# Mutating a nanobody against a Paenibacillus helix-turn-helix protein

The target was a helix-turn-helix domain-containing protein from Paenibacillus.

Target sequence: MNGTEFGAYLKQLRKRKGLTMMDVKDLCGISTPYMSQLETGYKGVLPSPEILRKLSAALGVTHIGMMIKAGHVTEDEVLTMRREHGIYD

Starting nanobody, numbered sequentially along the chain: EVQLQASGGGLVQAGGSLRLSCAASGSIFGLLMTAWYRQSPGKERELVAKSVAGRTRYADSVKGRFTISNDAAKNTVDLQMNSLKPEDTAVYYCNALALLRYGGITTNELVWGQGTQVTVSS

Structure prediction before any mutation:
């Protein structure tokens, strides 16, 4: 996904869980200005794996699933790494 | 599967008090967010009180009169309603972002309870 598409995914997921941006901050510490930037795709900033761990926990999805959607890894790369190293299990 | 059950509604005179309770059942082992909403006839459902990570928020119309509280051991959320007014007459619903475990995976799900009627007479 590009930054705008990923931002829309985050916004849709947050809303489906009934959470405001302040609720996300309370759950995982991500500031409301930064969450707004992520949801809008501002400057195309790709959130770090650490930020995605916080978001995935608050939003009730897997960290690796969110990493794939953000473009940190592809699904094929994850399957390859599982067979060779078990790093993402 | 997972359910919330609200109880404690009824008829009360203005100035009175009621305590609503909402109990989680099924495979729920924690509540990340708890909230009470109300809906009066002909109106949209509105937020009354919310608790997230120990922080509480209230609608302006109920501040100082209503208190939300949790019992993590019982997986319940209560709403203490004091100094009730006829304008508080509504169906009250509880809602929660529930922690669930399926096959070793932890996730969360937004769950709504059935409503309980609160009627405040003049």
């Amino acid at each position: 996904m590009n930054g705008t598409e990923f931002g829309a995914y985050l916004k849709q997921l947050r809303k489906r869980k009934g959470l405001t941006m302040m609720d996300v901050k309370d759950l995982c510490g991500i500031s409301t200005p930064y969450m707004s930037q992520l949801e809008t795709g501002y400057k195309g900033v790709l959130p770090s794996p650490e930020i995605l761990r916080k978001l995935s926990a608050a939003l009730g999805v897997t960290h690796i699933g969110m990493m794939i959607k953000a473009g940190h890894v592809t699904e094929d790369e994850v399957l390859t790494m599982r067979r060779e190293h078990g790093i993402y299990d | 599967e997972v359910q919330l059950q609200a109880s404690g509604g009824g008829l009360v005179q203005a100035g009175g008090s009621l305590r609503l309770s909402c109990a989680a059942s099924g495979s729920i082992f924690g509540l990340l967010m708890t909230a009470w909403y109300r809906q009066s006839p002909g109106k949209e459902r509105e937020l009354v009180a919310k608790s997230v990570a120990g922080r509480t928020r209230y609608a302006d119309s109920v501040k100082g009169r209503f208190t939300i509280s949790n019992d993590a051991a019982k997986n319940t959320v209560d709403l203490q309603m004091n100094s009730l007014k006829p304008e508080d007459t509504a169906v009250y619903y509880c809602n929660a972002l529930a922690l669930l475990r399926y096959g070793g995976i932890t996730t969360n799900e937004l769950v709504w309870g059935q409503g309980t009627q609160v009627t405040v007479s003049s």

All structures and binding effects here were predicted rather than measured, and may be mistaken.

## p.Arg57Gln

The prediction for p.Arg57Gln was roughly affinity-neutral. In the starting design, Arg57 in the binder's CDR2 formed salt bridges with the target's Asp23 and Asp26. The uncharged glutamine made no lasting contact, and the nanobody was modelled in a different position. Because the whole arrangement changed, the tie said little about the value of those salt bridges. The starting design was kept.

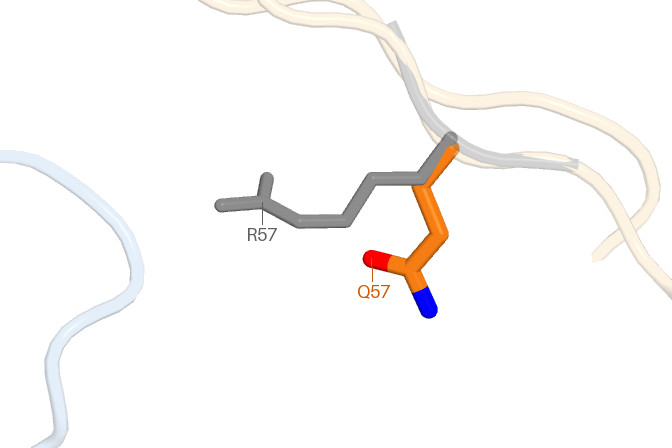
The p.Arg57Gln site with the old binder laid onto the new pose, the old side chain gray and the new one orange; target residues, blue in close-ups, were too distant to draw. Dashes in these pictures mark polar contacts in a single prediction; the description keeps to bonds found in a majority of the models.

## p.Arg55Tyr

For binding to the target, p.Arg55Tyr was predicted to be strongly detrimental. Arg55, also in CDR2, rested against Asp26 on a target helix and formed a salt bridge with it. Tyrosine can donate a hydrogen bond but has no positive charge to pair with an aspartate. The variant could not be placed reliably on the target and was dropped.

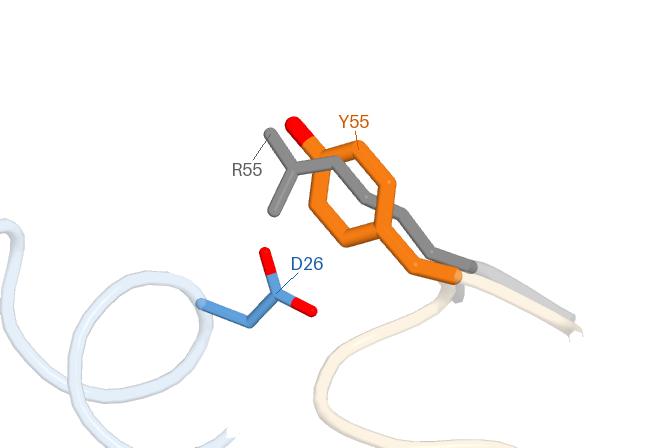
The p.Arg55Tyr site beside target Asp26, with the variant laid onto the earlier design's pose.

## p.Asn108Gln

The mutation p.Asn108Gln was a predicted loss for binding and was not kept. Asn108 in CDR3 hydrogen-bonded to the target's Lys17, partly through its own backbone, and to the backbone of target Ala58. With glutamine, no convincing binding arrangement emerged. Glutamine carries the same amide one carbon farther out, so these bonds probably depended on the exact reach of asparagine.

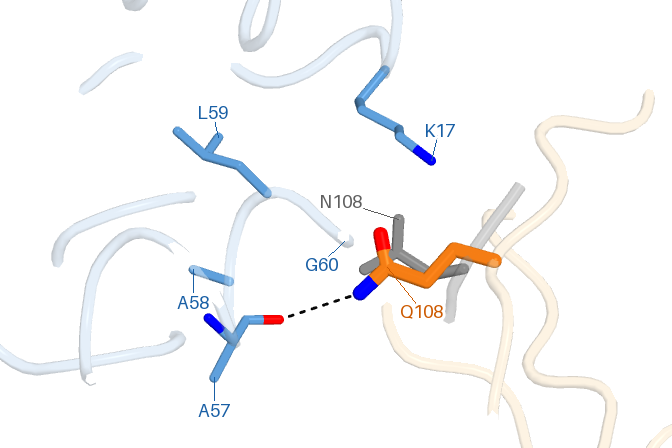
The p.Asn108Gln site with target Lys17, Ala57, Ala58, Leu59 and Gly60.

## p.Arg55Phe

The computed verdict on p.Arg55Phe was sharply affinity-reducing. Phenylalanine could not reproduce the salt bridge from the CDR2 arginine to target Asp26, and the nanobody's placement became uncertain. Both aromatic replacements had now fared badly, which suggested that this position needed charge more than a broad packing surface. Arginine stayed.

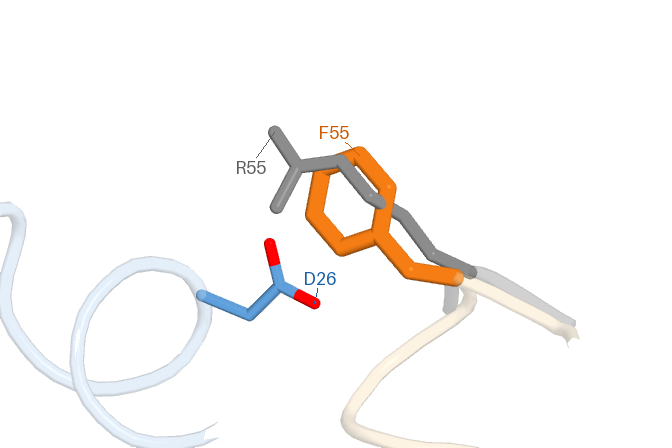
The p.Arg55Phe site beside target Asp26, with the variant superimposed on the earlier design's pose.

## p.Val52His

For modelled binding, p.Val52His was highly detrimental. Val52 in CDR2 nestled against the target's Asp23, Asp26 and Leu27, along one face of a helix. Histidine is larger and more polar, and it may have fitted poorly into that space. The variant had no dependable position on the target and was set aside.

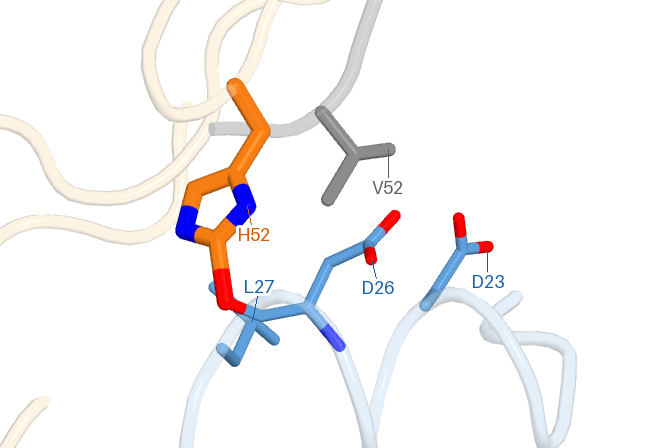
The p.Val52His site with target Asp23, Asp26 and Leu27.

## p.Leu97Tyr

In the predictions, p.Leu97Tyr was about binding-neutral. Leu97 in CDR3 lay against the target's Lys17 and Leu19. The variant docked differently, with tyrosine against target His63, Ile64 and Met67 and hydrogen-bonded to the Ile64 backbone. Trading one patch for another brought no clear advantage, so the starting nanobody remained the best design so far.

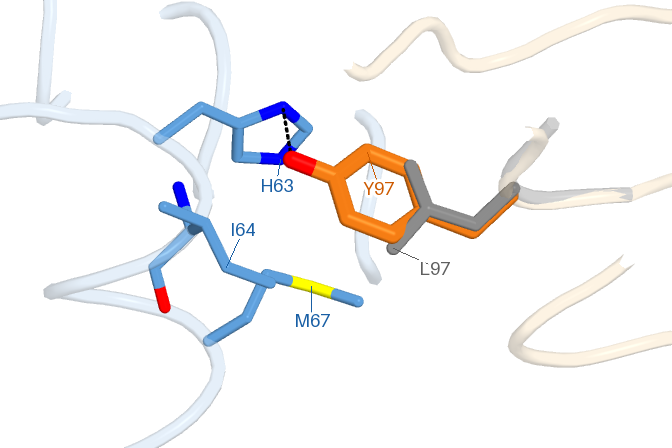
The p.Leu97Tyr site with target His63, Ile64 and Met67, the old binder laid onto the new pose.

## p.Lys50His

The mutation p.Lys50His was predicted to be affinity-reducing. Lys50 in CDR2 leaned on target Asp23 and formed a salt bridge with it. Histidine is shorter and mostly uncharged at neutral pH, so it probably could not maintain that pairing. No trustworthy model of the complex resulted, and lysine was retained.

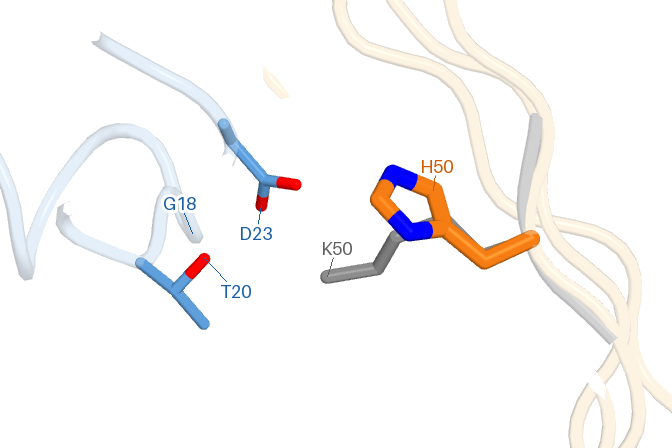
The p.Lys50His site with target Gly18, Thr20 and Asp23, the variant laid onto the earlier design's pose.

## p.Tyr102Lys

For binding to the target, p.Tyr102Lys was computed to be beneficial. Neither tyrosine nor lysine at this CDR3 position touched the target consistently, so direct contacts did not explain the result. Nearby, however, the binder's Ile105 began packing against target Thr62, perhaps because the mutation changed how the loop settled. This variant became the best design so far.

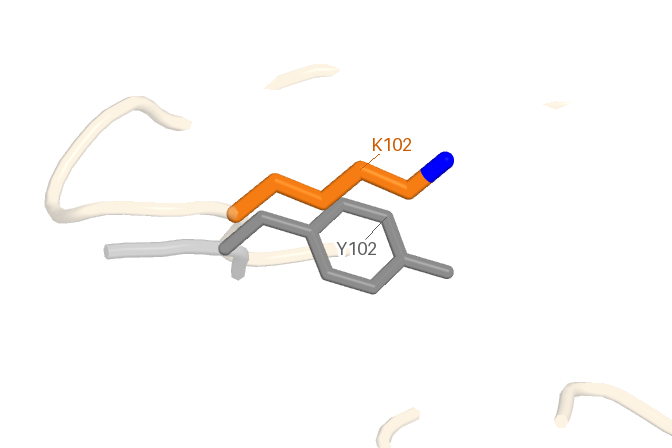
The p.Tyr102Lys site, with no target residue near enough to draw.

## p.Val52Asn

Added to the Lys102 design, p.Val52Asn was a large predicted loss for binding. Valine's fit against target Asp23, Asp26 and Leu27 gave way to a complex with no well-defined arrangement. Asparagine is much closer to valine in size than histidine is, so bulk alone seemed an unlikely explanation. Both results pointed to a preference for a compact, nonpolar side chain, and valine stayed.

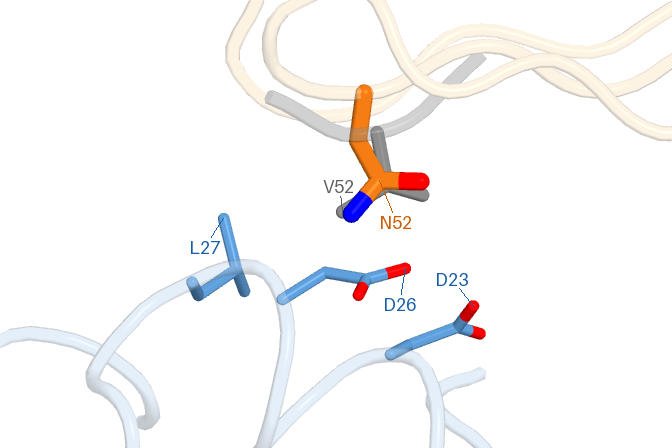
The p.Val52Asn site with target Asp23, Asp26 and Leu27, the variant laid onto the earlier design's pose.

## p.Asn108Thr

The prediction for p.Asn108Thr was affinity-reducing, and the mutation was discarded. The hydrogen bonds from this CDR3 position to target Lys17 and Ala58 disappeared as the nanobody shifted, leaving threonine only grazing target Ile64 and Arg82. Threonine is polar but shorter and branched near the backbone. Together with glutamine, it suggested that the site required asparagine's geometry as well as its polarity.

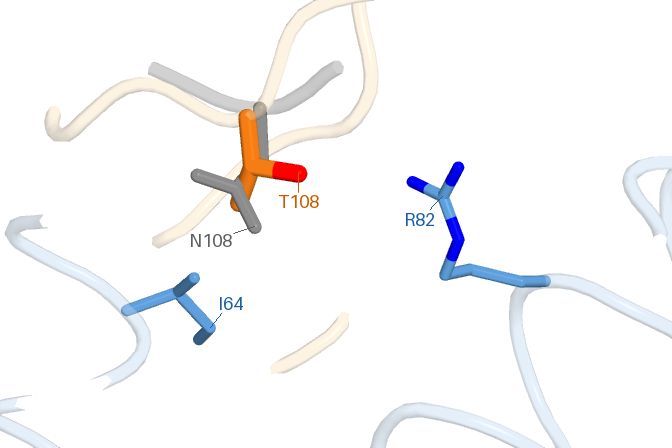
The p.Asn108Thr site with target Ile64 and Arg82, the old binder superimposed on the new pose.

## p.Ile105Gly

For predicted binding, p.Ile105Gly was severely detrimental. Ile105 in CDR3 supplied the packing against target Thr62 that had appeared with p.Tyr102Lys. Glycine removed the side chain, and the nanobody no longer docked convincingly. Lost packing, a more flexible loop or both could have been responsible. Isoleucine was kept.

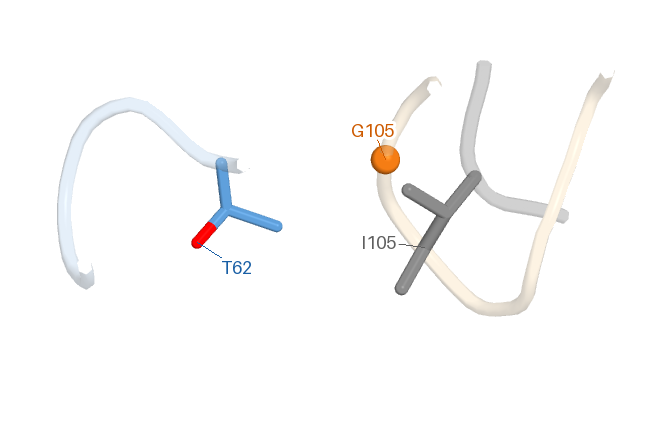
The p.Ile105Gly site beside target Thr62, with the variant laid onto the earlier design's pose.

## p.Val52His, revisited

Tried again, now in the Lys102 design, p.Val52His was a heavy loss for modelled binding. Valine had packed against target Asp23, Asp26 and Leu27, whereas histidine once more left the binder's position unresolved. The change in CDR3 had apparently not made this CDR2 site more tolerant, and the variant was dropped.

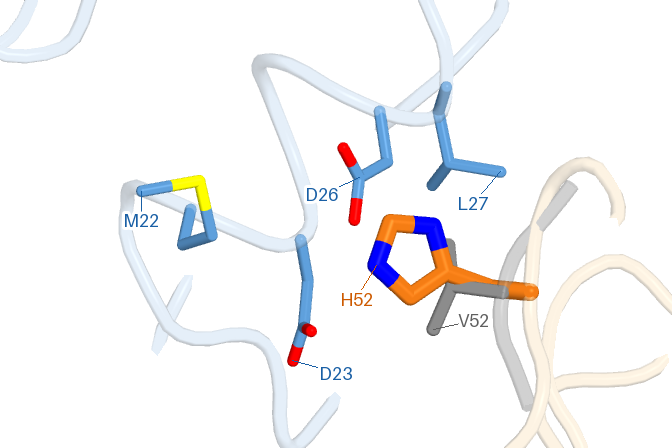
The p.Val52His site with target Met22, Asp23, Asp26 and Leu27, the variant laid onto the earlier design's pose.

## p.Thr107Gln

The computed effect of p.Thr107Gln was affinity-reducing. Thr107 in CDR3 hydrogen-bonded to the backbone of Gly60 in a target loop, while glutamine found no persistent partner. A backbone group has little freedom to move toward a side chain, which may explain why threonine's short reach suited it better. Threonine stayed.

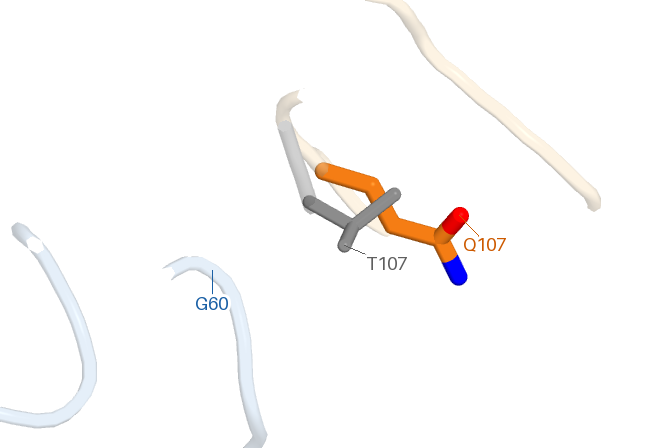
The p.Thr107Gln site beside target Gly60.

## p.Met33Lys

For binding to the target, p.Met33Lys was predicted to be beneficial. Met33 in CDR1 had only brushed the target's Lys17, Gly18, Leu19 and Asp23. Lysine made a hydrogen bond to the backbone of target Gly18. It is long and flexible like methionine, but its charged amino group probably better suited a site offering a backbone carbonyl and a nearby aspartate. Lys33 joined Lys102 in the best design so far.

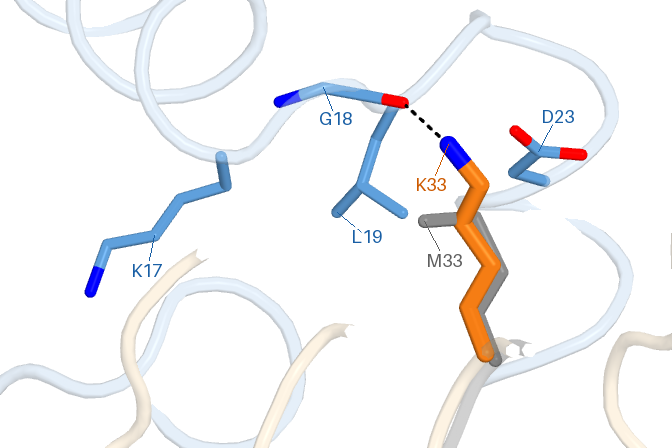
The p.Met33Lys site with target Lys17, Gly18, Leu19 and Asp23.

## p.Thr107Gln, revisited

In the binder carrying Lys33 and Lys102, p.Thr107Gln was again a predicted loss for binding. This time glutamine lightly touched target Gly60, but it did not reproduce threonine's hydrogen bond to the backbone. Mere proximity seemed a poor substitute for that bond, and the mutation was left out.

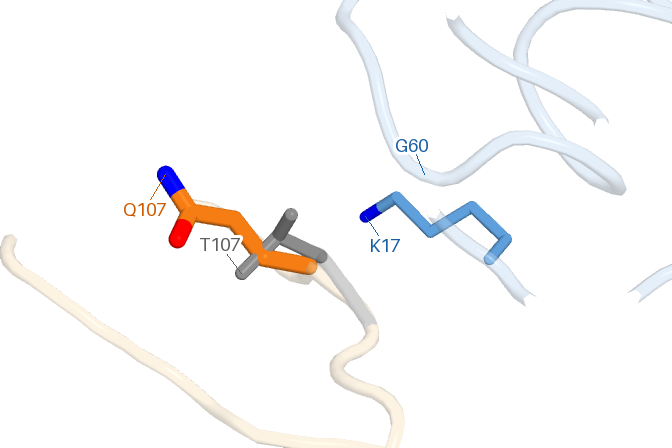
The p.Thr107Gln site with target Lys17 and Gly60.

## p.Phe29Leu

The prediction for p.Phe29Leu was affinity-enhancing, and the mutation was carried forward. Neither residue at this CDR1 position made a sustained contact with the target. Elsewhere, the binder's Lys33 gained a salt bridge to target Asp23, while binder Lys50 stopped packing against that aspartate but kept its salt bridge. The smaller leucine may have let CDR1 settle with Lys33 better aimed, although the contacts did not establish this.

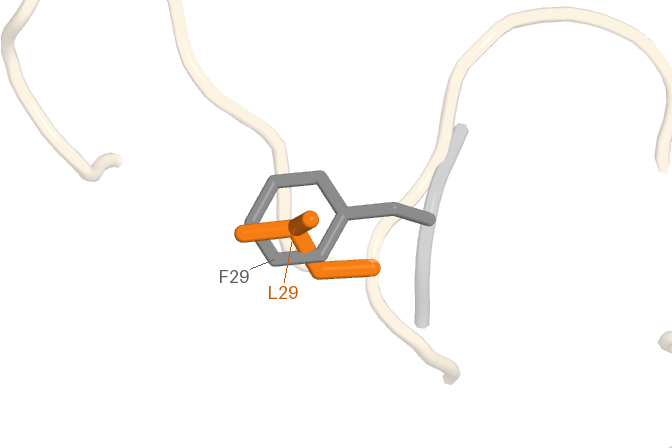
The p.Phe29Leu site, with no target residue close enough to show.

## The resulting design

The overall best design was p.Phe29Leu + p.Met33Lys + p.Tyr102Lys. Its predicted binding was far better than that of the starting nanobody, and its interface was modelled with moderate confidence.

Final sequence: EVQLQASGGGLVQAGGSLRLSCAASGSILGLLKTAWYRQSPGKERELVAKSVAGRTRYADSVKGRFTISNDAAKNTVDLQMNSLKPEDTAVYYCNALALLRKGGITTNELVWGQGTQVTVSS

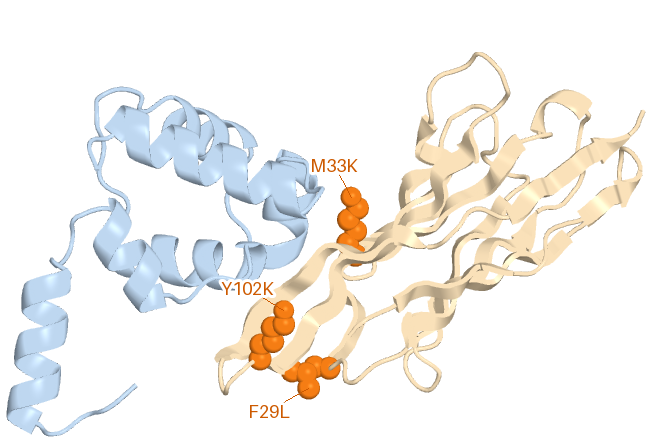
The whole final complex, with the target pale blue, the binder pale orange and the side chains that differ from the start as orange spheres.

## What this target wants from a binder

The predictions favored positive charge facing the target's acidic helix. In the final binder, Lys33 and Lys50 paired with target Asp23, and Arg55 and Arg57 paired with target Asp26. Lys33 also reached the backbone of target Gly18. Among these charges, binder position 52 did best with the compact, nonpolar valine, while neighboring Ala53 added packing against target Asp26.

In CDR3, the predictions favored short polar side chains with well-placed hydrogen bonds: Thr107 to the backbone of target Gly60, and Asn108 to target Lys17 and the Ala58 backbone. Aliphatic residues supplied the packing, with binder Ile105 on target Thr62, binder Leu97 on target Lys17 and Leu19, and the untested binder Leu110 on target Lys17. Outside the direct contacts, leucine at binder position 29 and lysine at 102 were preferred, possibly because they helped position their loops.

The changes to avoid in the binder, according to the predictions, were aromatic residues at 55, histidine at 50, histidine or asparagine at 52, glycine at 105, glutamine at 107, and glutamine or threonine at 108. Glutamine at 57 and tyrosine at 97 were tolerated, but each moved the nanobody without improving predicted binding.